Antibody variants against a Virgibacillus response regulator

Target, a response regulator from an unclassified Virgibacillus: MQKKILVVDDQAGIRLLLTDLFTSKGYHVTTATTGKEALDIINTNPFHLIIVDYRLPIFNGTEILDQLHQNEREIPAFLMSGFEESIREEAAQYSQVKAVLTKPFDVEEMVELVKSVIG

Starting antibody Fv, numbered sequentially along each chain: VH: DVQLVESGGGLVQPGGSRKLSCAASGFKVRPYRMHWVRQAPEMGLEWVAYIHGDGGFSYYGDTVKGRFTISRDNPKNTLFLQMTSLRSEDTAMYYCARFTFTSDEDNYGKSYWGQGTSVTVSS VL: NIMLTQSPSSLAVSAGERVTMSCKSTQSLLNEVFDINVLAWYQQKPGQSPKLLIYWGSKRASGVPDRFTGSGSGTDFTLTINSVQPEDLAVYYCHQFFRQSTFGGGTKLEIK

Folding the sequences together gives this model.
């Protein structure tokens, strides 16, 4: 069965890049621009991985992860950031976070990380 | 010169309600995750709830879920805990706290607690 | 839920002595992805609110004397006070926030 990825980022360029990349690798990709949109989508659709920007409008990406945990919908997650070290210690508090992705992305590394988590 | 000051405690009967306040000074609460922690007499610490900085989401300990509501008033720099359906086991000192393990370098490795406000649930 | 068990429940020592106390978790608190233990130690002096001593298992909080040392990883953690001072009379709690936040039952330190 095709694996499903949700990408949450308010920057259209990032959403397009990751959609093109992972669709080309055989994944189904859905995007969201806000944390509320992402939670609404997850509430009605299953996903195998969420890739979420740490800095979103209104609230940061870890708020999404807290809500998923609280609603018993814990999904493996990657957090995207430009400052891996500063977000790394915060991310460590969330067991569903499997990686922090530093912008600009290493495309080959990202594909390998996704494959290692969801196949 | 960070301070957190809790208020609103007191004696309340079982089944009753009580709203606690936490007034912050020396920093703006808005960007920070804020917590309530309680301590029953002669007992250890029990985490109660937290609320995210923009007030969108909150999370509760199992013993209070469904009965307590955490909220905030960012313009007034104040955090609240609305307690309902109170039980004798809710008798405790209630602390407001900021557990600051964030990327904000000025607050890295720091934690702030108020002095507490006492709630007694008794017939 | 992750449960934390502290031992001993209490102890009494003379000033200048070395003290160790234990915190054991029912599940690993090590986030292996980031190599970070999601555990803190707090000091609560009589009549006072808790004060952070150690975070991430071993990092000393701001303003904490270097006689306080956190060590351990995974499920077993230790707080050490190298040369106990009279002002160290307190209850010491470990605190995990890897999942649902929980506190240990505390270790009461008394000075003879």
């Amino acid at each position: 069965m095709q694996k499903k990825i949700l990408v949450v980022d308010d920057q259209a360029g990032i959403r397009l890049l990751l959609t093109d990349l992972f669709t080309s690798k055989g994944y189904h990709v859905t995007t969201a621009t806000t944390g509320k949109e992402a939670l609404d989508i997850i509430n009605t659709n299953p996903f195998h991985l969420i890739i979420v920007d740490y800095r979103l409008p209104i609230f940061n990406g870890t708020e999404i992860l807290d809500q998923l945990h609280q609603n018993e919908r814990e999904i493996p997650a990657f957090l995207m950031s430009g400052f891996e070290e500063s977000i790394r210690e915060e991310a460590a508090q969330y067991s569903q976070v499997k990686a922090v992705l530093t912008k600009p992305f290493d495309v080959e590394e990202m594909v390998e990380l996704v494959k290692s988590v969801i196949g | 010169d960070v301070q957190l000051v809790e208020s609103g405690g007191g004696l309340v009967q079982p089944g009753g309600s009580r709203k606690l306040s936490c007034a912050a000074s020396g920093f703006k609460v808005r960007p920070y995750r804020m917590h309530w922690v309680r301590q029953a007499p002669e007992m250890g610490l029990e985490w109660v709830a937290y609320i995210h900085g923009d007030g969108g989401f909150s999370y509760y300990g199992d013993t209070v879920k469904g009965r307590f509501t955490i909220s905030r008033d960012n313009p007034k720099n104040t955090l609240f805990l609305q307690m309902t359906s109170l039980r004798s086991e809710d008798t405790a000192m209630y602390y407001c706290a900021r557990f600051t393990f964030t990327s904000d370098e000025d607050n890295y490795g720091k934690s702030y607690w108020g002095q507490g406000t006492s709630v007694t649930v008794s017939s | 839920n992750i449960m934390l068990t502290q031992s001993p429940s209490s102890l009494a020592v003379s000033a200048g002595e070395r003290v160790t106390m234990s915190c054991k978790s029912t599940q690993s608190l090590l986030n292996e992805v980031f190599d970070i233990n999601v555990l803190a130690w707090y000091q609560q002096k009589p009549g006072q609110s808790p004060k952070l001593l150690i975070y991430w298992g071993s990092k000393r909080a701001s303003g904490v004397p270097d006689r306080f040392t956190g060590s351990g990883s995974g499920t077993d953690f230790t707080l050490t006070i190298n040369s106990v001072q009279p002002e160290d009379l307190a209850v010491y709690y470990c605190h995990q926030f890897f999942r649902q936040s929980t506190f240990g039952g505390g270790t009461k330190l008394e000075i003879k």

All structures and binding outcomes here are model outputs, not measurements.

1. Q: With the starting design as the template, what follows from changing heavy aspartate 54 to glutamate and light arginine 99 to glutamine? A: Predicted affinity rises, and this mutant becomes the template. In CDR-L3, light Arg99 only grazes target Ser95, whereas glutamine rests against target His69 and Tyr94 and hydrogen-bonds to Gln96 and, backbone to backbone, Gln93. In CDR-H2, the longer heavy Glu54 settles against target Ile58, and its backbone bonds to Glu63. Either change could be responsible.

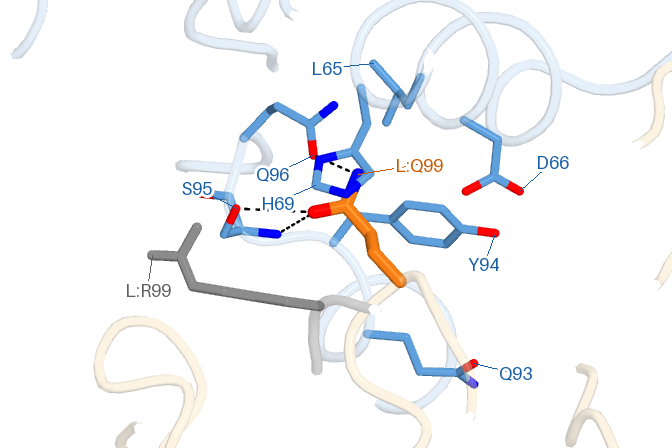
Light arginine 99 to glutamine, with the old side chain gray, the new one orange and target residues, including His69, Tyr94 and Gln96, blue. Each close-up shows one of several predicted models, with close polar atoms joined by dashes; some don't hold up in repeat predictions, and the text doesn't count them.

2. Q: What if light phenylalanine 34 and light phenylalanine 97 both change to tyrosine? A: The mutant scores far below the template, and no reliable binding pose emerges. In CDR-L1, light Phe34 ordinarily lies against target Arg88, Ala91, Ala92, Val97 and Val100, while light Phe97 meets target Gln93. A hydroxyl may suit the largely nonpolar first site poorly, though the changes cannot be separated.

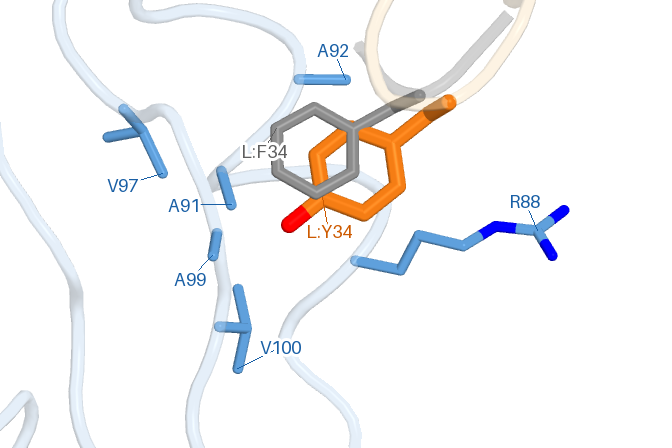
Light phenylalanine 34 to tyrosine, near target Arg88, Ala91 and Val100.

3. Q: How do heavy histidine 52 to arginine and heavy tyrosine 108 to lysine fare? A: They are predicted to be beneficial, and both enter the template. Heavy His52 contacts target Glu63 and Asp66. Arginine, longer and positively charged, forms salt bridges with both and with Glu90, plus hydrogen bonds to Asn60, Thr62 and Tyr94. Heavy Lys108 in CDR-H3 makes no lasting contact, so matching this acidic patch is the likelier cause.

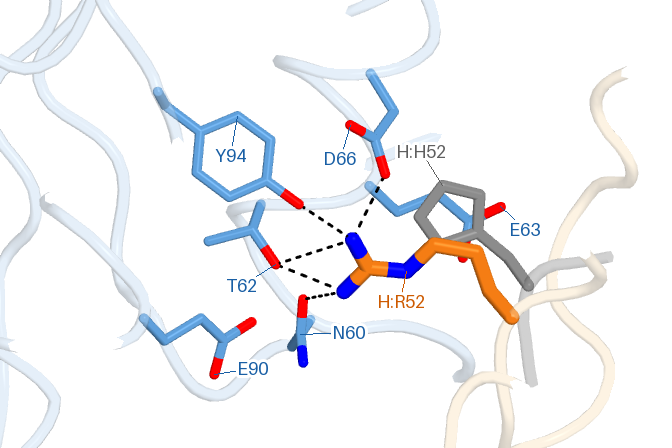
Heavy histidine 52 to arginine, with target Glu63, Asp66 and Glu90.

4. Q: What comes of heavy threonine 102 to asparagine with light phenylalanine 97 to valine? A: The mutant is predicted to bind more weakly. Heavy position 102 stays marginal, shifting from target Glu89 to Gln93, and light Val97 still meets Gln93. Heavy Arg33 gains a hydrogen bond to target Gln93 but loses its salt bridge with Asp66, so the cost may lie in rearranged neighbors.

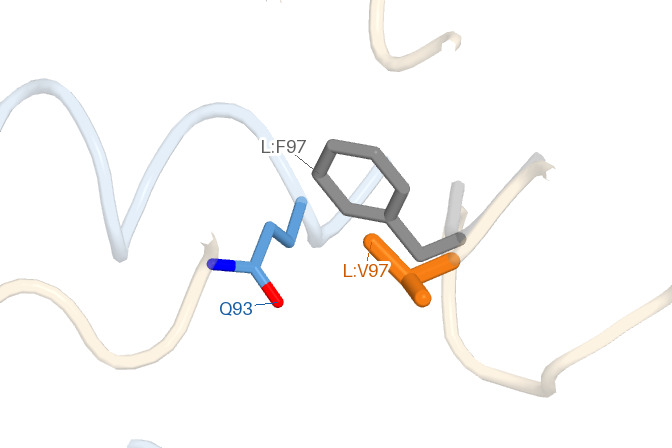
Light phenylalanine 97 to valine, beside target Gln93.

5. Q: Suppose heavy arginine 52 changes to asparagine and heavy serine 103 to threonine? A: Predicted affinity falls. Short, neutral heavy Asn52 holds only target Glu63, giving up arginine's salt bridges and wider hydrogen bonding. Heavy position 103 hardly reaches the target either way, which points to the lost arginine.

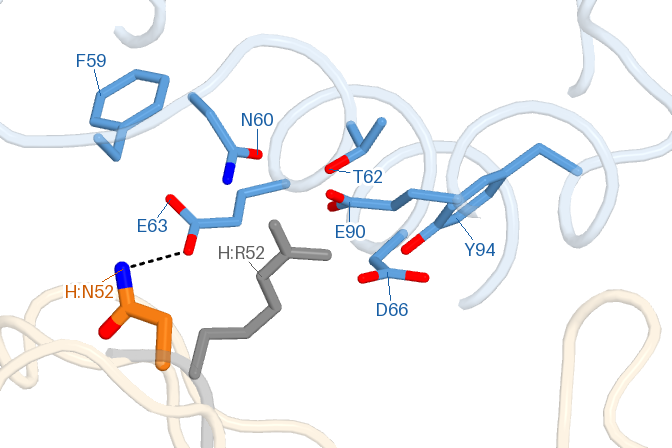
Heavy arginine 52 to asparagine, with target Glu63, Asp66 and Glu90.

6. Q: What is the effect of light valine 33 to proline and light phenylalanine 98 to isoleucine? A: The pair is predicted to be neutral, and the template stays. Proline leans on target Lys98 as valine does. Isoleucine loosens the ring's contact with target Gln93 and Ser95, but heavy Phe57 picks up target Asp66 and Gln70, perhaps offsetting this and other losses.

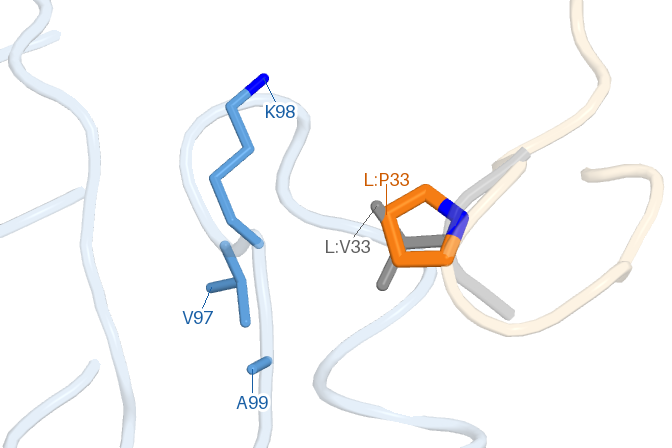
Light valine 33 to proline, beside target Lys98.

7. Q: How does a mutant with heavy arginine 52 to valine and light phenylalanine 98 to alanine compare? A: It is predicted to be severely deleterious, and the model cannot place it with confidence. Valine offers the target's acidic patch neither charge nor side-chain hydrogen bonds, and alanine removes the ring lying against target Gln93 and Ser95. Both losses may contribute.

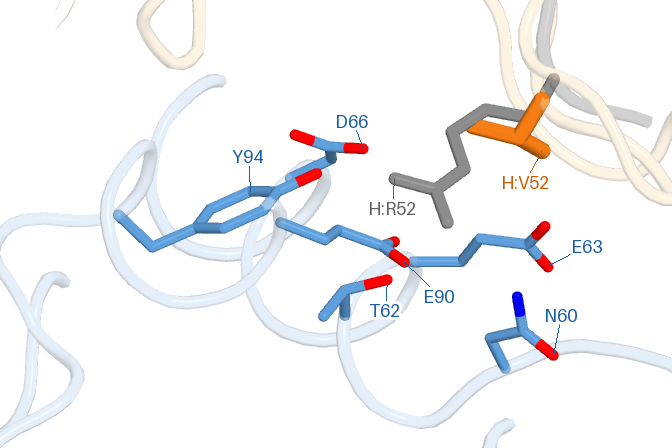
Heavy arginine 52 to valine, near target Glu63, Asp66 and Glu90.

8. Q: And heavy arginine 52 to asparagine, now with light phenylalanine 97 to glutamine? A: This scores below the template. Heavy Asn52 again keeps only target Glu63, and light Gln97 merely brushes target Gln93, where the ring lay flush. The same decline with different companion changes strengthens the case that asparagine is a poor substitute here.

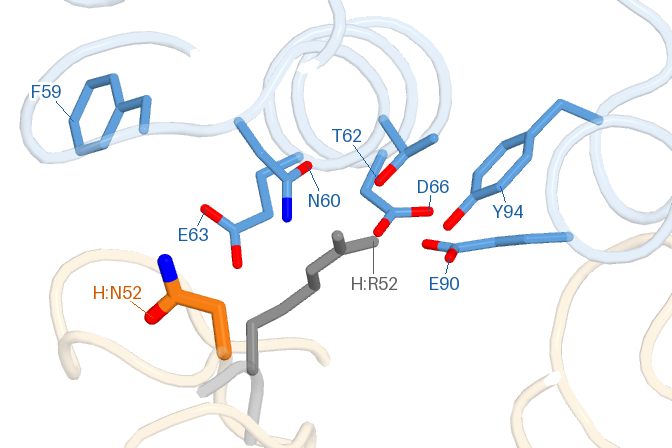
Heavy arginine 52 to asparagine, with target Thr62, Glu63 and Asp66.

9. Q: What happens with heavy arginine 52 to lysine and light glutamine 99 to arginine? A: The changes are predicted to be tolerated, without gain, and are not kept. Heavy Lys52 retains the salt bridge to target Asp66 and hydrogen bonds to Thr62 and Tyr94, though not the links to Glu63 and Glu90. Light Arg99 also pairs with target Asp66, while heavy Arg33 lets go of it. A long cation at heavy 52 seems sufficient, although light Arg99 may be compensating.

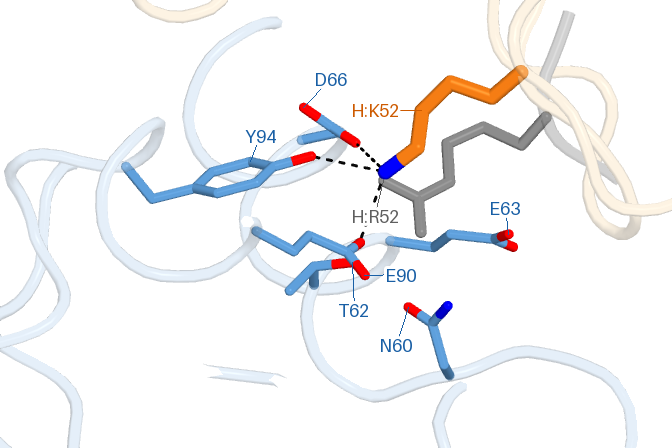
Heavy arginine 52 to lysine, with target Thr62, Asp66 and Tyr94.

10. Q: Where do light phenylalanine 97 to lysine and light phenylalanine 98 to tyrosine leave the design? A: Predicted affinity is essentially unchanged, so the template stands. Lysine only skims target Gln93, while tyrosine preserves the ring's contacts with Gln93 and Ser95. An aromatic residue at light 97 therefore appears dispensable, at least in this pairing.

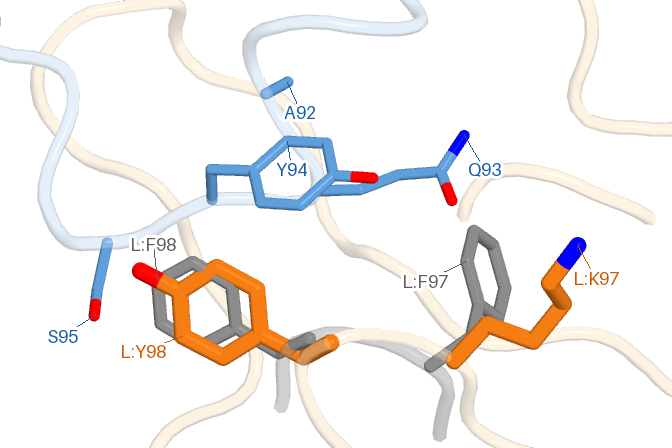
Light phenylalanine 97 to lysine and phenylalanine 98 to tyrosine, near target Gln93 and Ser95.

11. Q: What about heavy tyrosine 50 to tryptophan with heavy glutamate 54 to aspartate? A: They are predicted to be damaging. Tryptophan touches target Asp66 without tyrosine's hydrogen bond. Heavy Glu54 only grazes target Ile58 in this template, but aspartate sits close to target Glu63, where like charges may repel. Heavy Arg52 also loses its bonds to target Asn60 and Glu90.

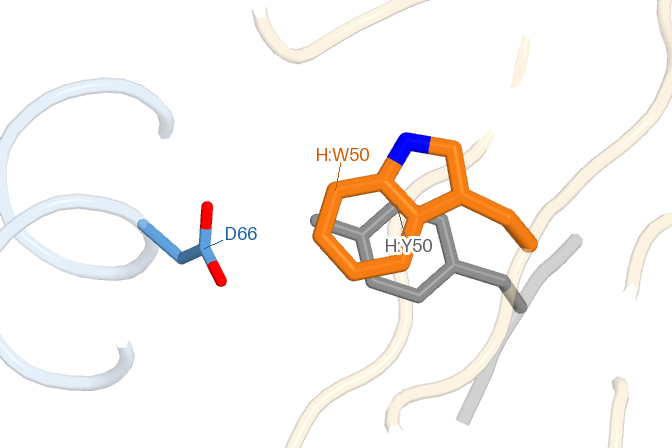
Heavy tyrosine 50 to tryptophan, beside target Asp66.

12. Q: What results from light asparagine 31 to glutamine and light serine 101 to glutamine? A: The mutant is predicted to bind more tightly and becomes the template. Light Asn31 hydrogen-bonds to the backbone of target Ala92. The longer glutamine still touches Ala92 but bonds to the backbone of Tyr94 and Val97, in the loop beyond that helix. Light 101 has no stable contact before or after. The extra reach probably helps, as may new contacts from heavy framework Tyr60 and Lys65 to target Gln70.

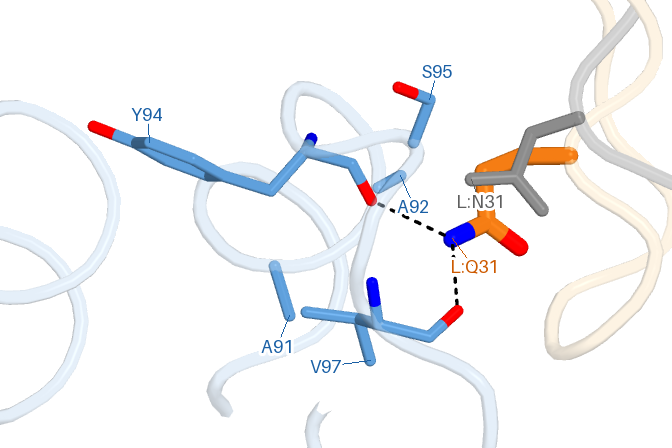
Light asparagine 31 to glutamine, with target Ala92, Tyr94 and Val97.

13. Q: How does the design respond to heavy phenylalanine 57 to lysine and light isoleucine 36 to asparagine? A: Predicted affinity falls sharply. Lysine keeps the ring's contacts with target Glu63 and Gln67, even adding a backbone hydrogen bond to Glu63, and light 36 stays at the fringe of target Ala92. Both changes replace nonpolar groups with polar ones, but the contacts do not explain so large a drop.

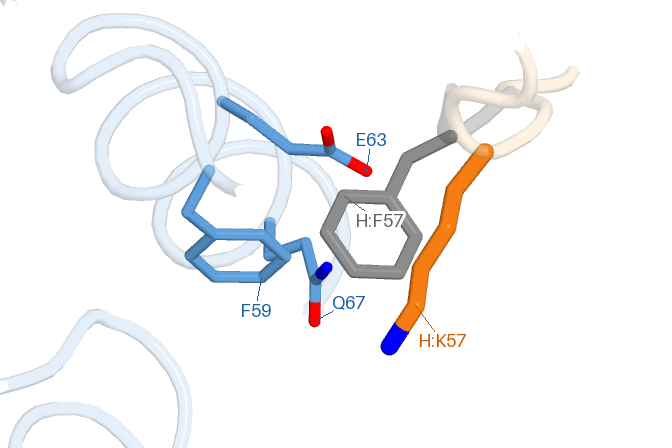
Heavy phenylalanine 57 to lysine, with target Glu63 and Gln67.

14. Q: What if heavy serine 103 changes to tyrosine and light glutamine 31 to glutamate? A: The mutant scores far below the template and has no trustworthy pose. Heavy Ser103 in the template hydrogen-bonds to target Glu89, where a bulky ring may not fit. Glutamate lacks the amide with which light Gln31 can donate hydrogen bonds to the target backbone. Either could be disruptive.

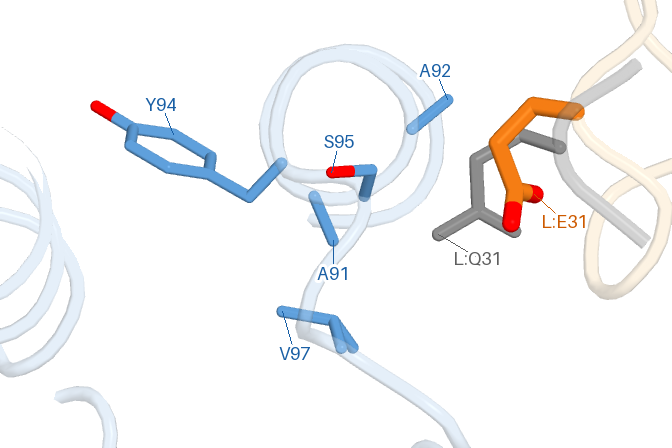
Light glutamine 31 to glutamate, near target Tyr94 and Val97.

15. Q: How do heavy threonine 102 to lysine and light isoleucine 36 to leucine perform? A: They are predicted to be advantageous and join the template. Lysine trades threonine's hydrogen bond to target Glu89 for side-by-side contact, placing a positive charge by that acidic helix. Leucine lies against target Arg88, which isoleucine scarcely reaches. Heavy Arg33 also gains a salt bridge with target Glu90. Fit and charge may both contribute.

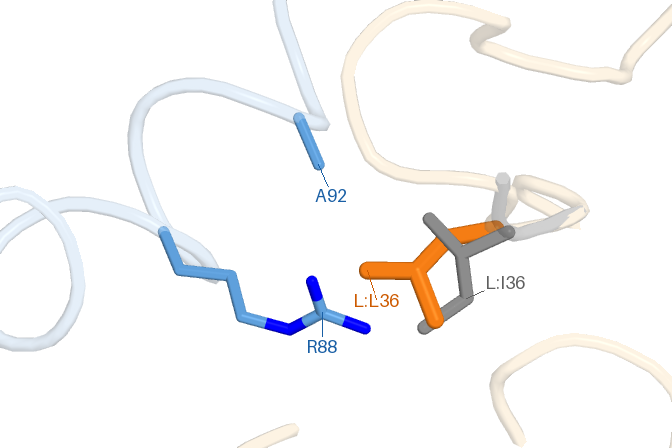
Light isoleucine 36 to leucine, with target Arg88 and Ala92.

16. Q: What follows from heavy serine 58 to threonine and light glutamine 99 to lysine? A: Weaker binding is predicted. Heavy 58 remains peripheral to target Gln70. Light Lys99 keeps contact with target His69 and Tyr94 but loses glutamine's hydrogen bonds to Asp66, Gln96 and the Leu65 backbone. Since arginine bonds to Gln96 and is tolerated in mutant 9, lost hydrogen bonding is a likelier cause than charge.

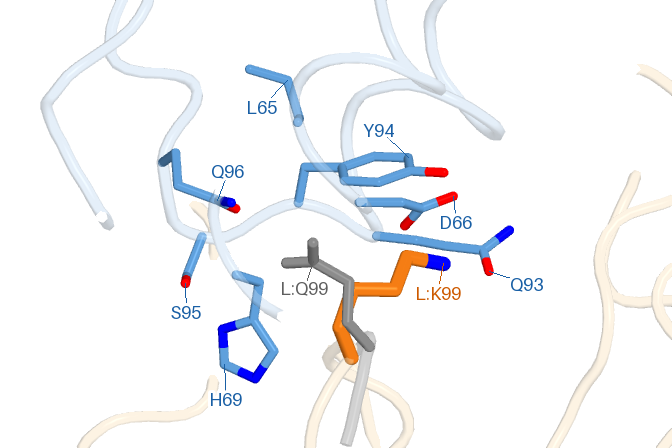
Light glutamine 99 to lysine, with target Leu65, Asp66 and Gln96.

17. Q: What is the outcome of light phenylalanine 34 to isoleucine and light phenylalanine 98 to tryptophan? A: The pair is predicted to be deleterious. Isoleucine touches only target Ala92, abandoning the ring's contacts with Arg88, Ala91, Val97 and Val100. Tryptophan keeps those with target Gln93, Tyr94 and Ser95, so light 34 is the stronger suspect, although heavy Arg33 and Tyr50 also lose polar contacts.

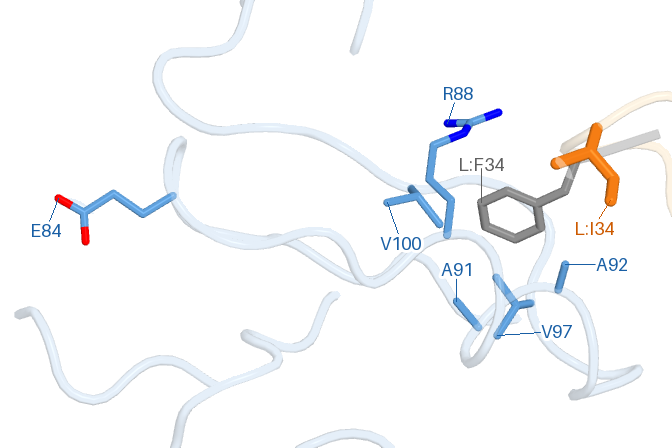
Light phenylalanine 34 to isoleucine, with target Arg88, Ala92 and Val100.

The best design is mutant 15, which carries the changes from mutants 1, 3 and 12 and scores far above the start, with a confidently modelled interface: VH: DVQLVESGGGLVQPGGSRKLSCAASGFKVRPYRMHWVRQAPEMGLEWVAYIRGEGGFSYYGDTVKGRFTISRDNPKNTLFLQMTSLRSEDTAMYYCARFTFKSDEDNKGKSYWGQGTSVTVSS VL: NIMLTQSPSSLAVSAGERVTMSCKSTQSLLQEVFDLNVLAWYQQKPGQSPKLLIYWGSKRASGVPDRFTGSGSGTDFTLTINSVQPEDLAVYYCHQFFQQQTFGGGTKLEIK

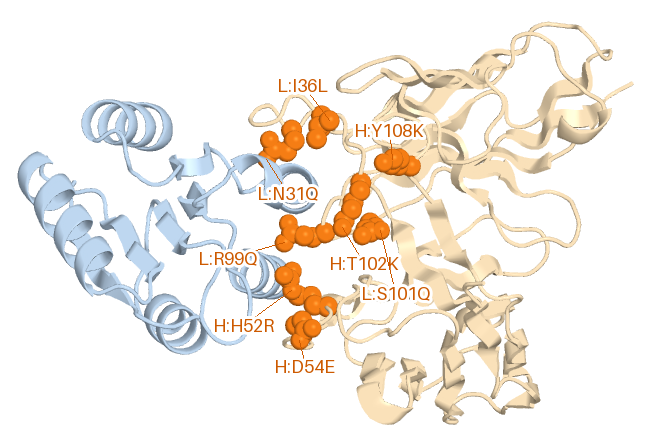
The final complex, with the target pale blue, the binder pale orange and side chains that differ from the start as orange spheres.

The predictions favor a long, positive side chain at heavy 52, facing target Glu63, Asp66 and Glu90, supported by heavy Arg33 and the hydrogen bond from heavy Tyr50. They favor phenylalanine at light 34 against the patch around target Ala91, Val97 and Val100, and glutamines at light 31 and 99 to hydrogen-bond around the target's Tyr94 to Val97 loop. Heavy Phe57 against the target's Glu63 to Gln70 helix, light Leu36 by target Arg88, and heavy Lys102 and Ser103 by target Glu89 complete the preferred set. Light 33, 97 and 98 accept some substitutions.

The predictions disfavor short, neutral residues at heavy 52, tyrosine or isoleucine at light 34, glutamate at light 31, lysine at light 99, and polar replacements at heavy 57 and light 36 together. Because every mutant pairs two changes, these preferences for individual positions remain inferences.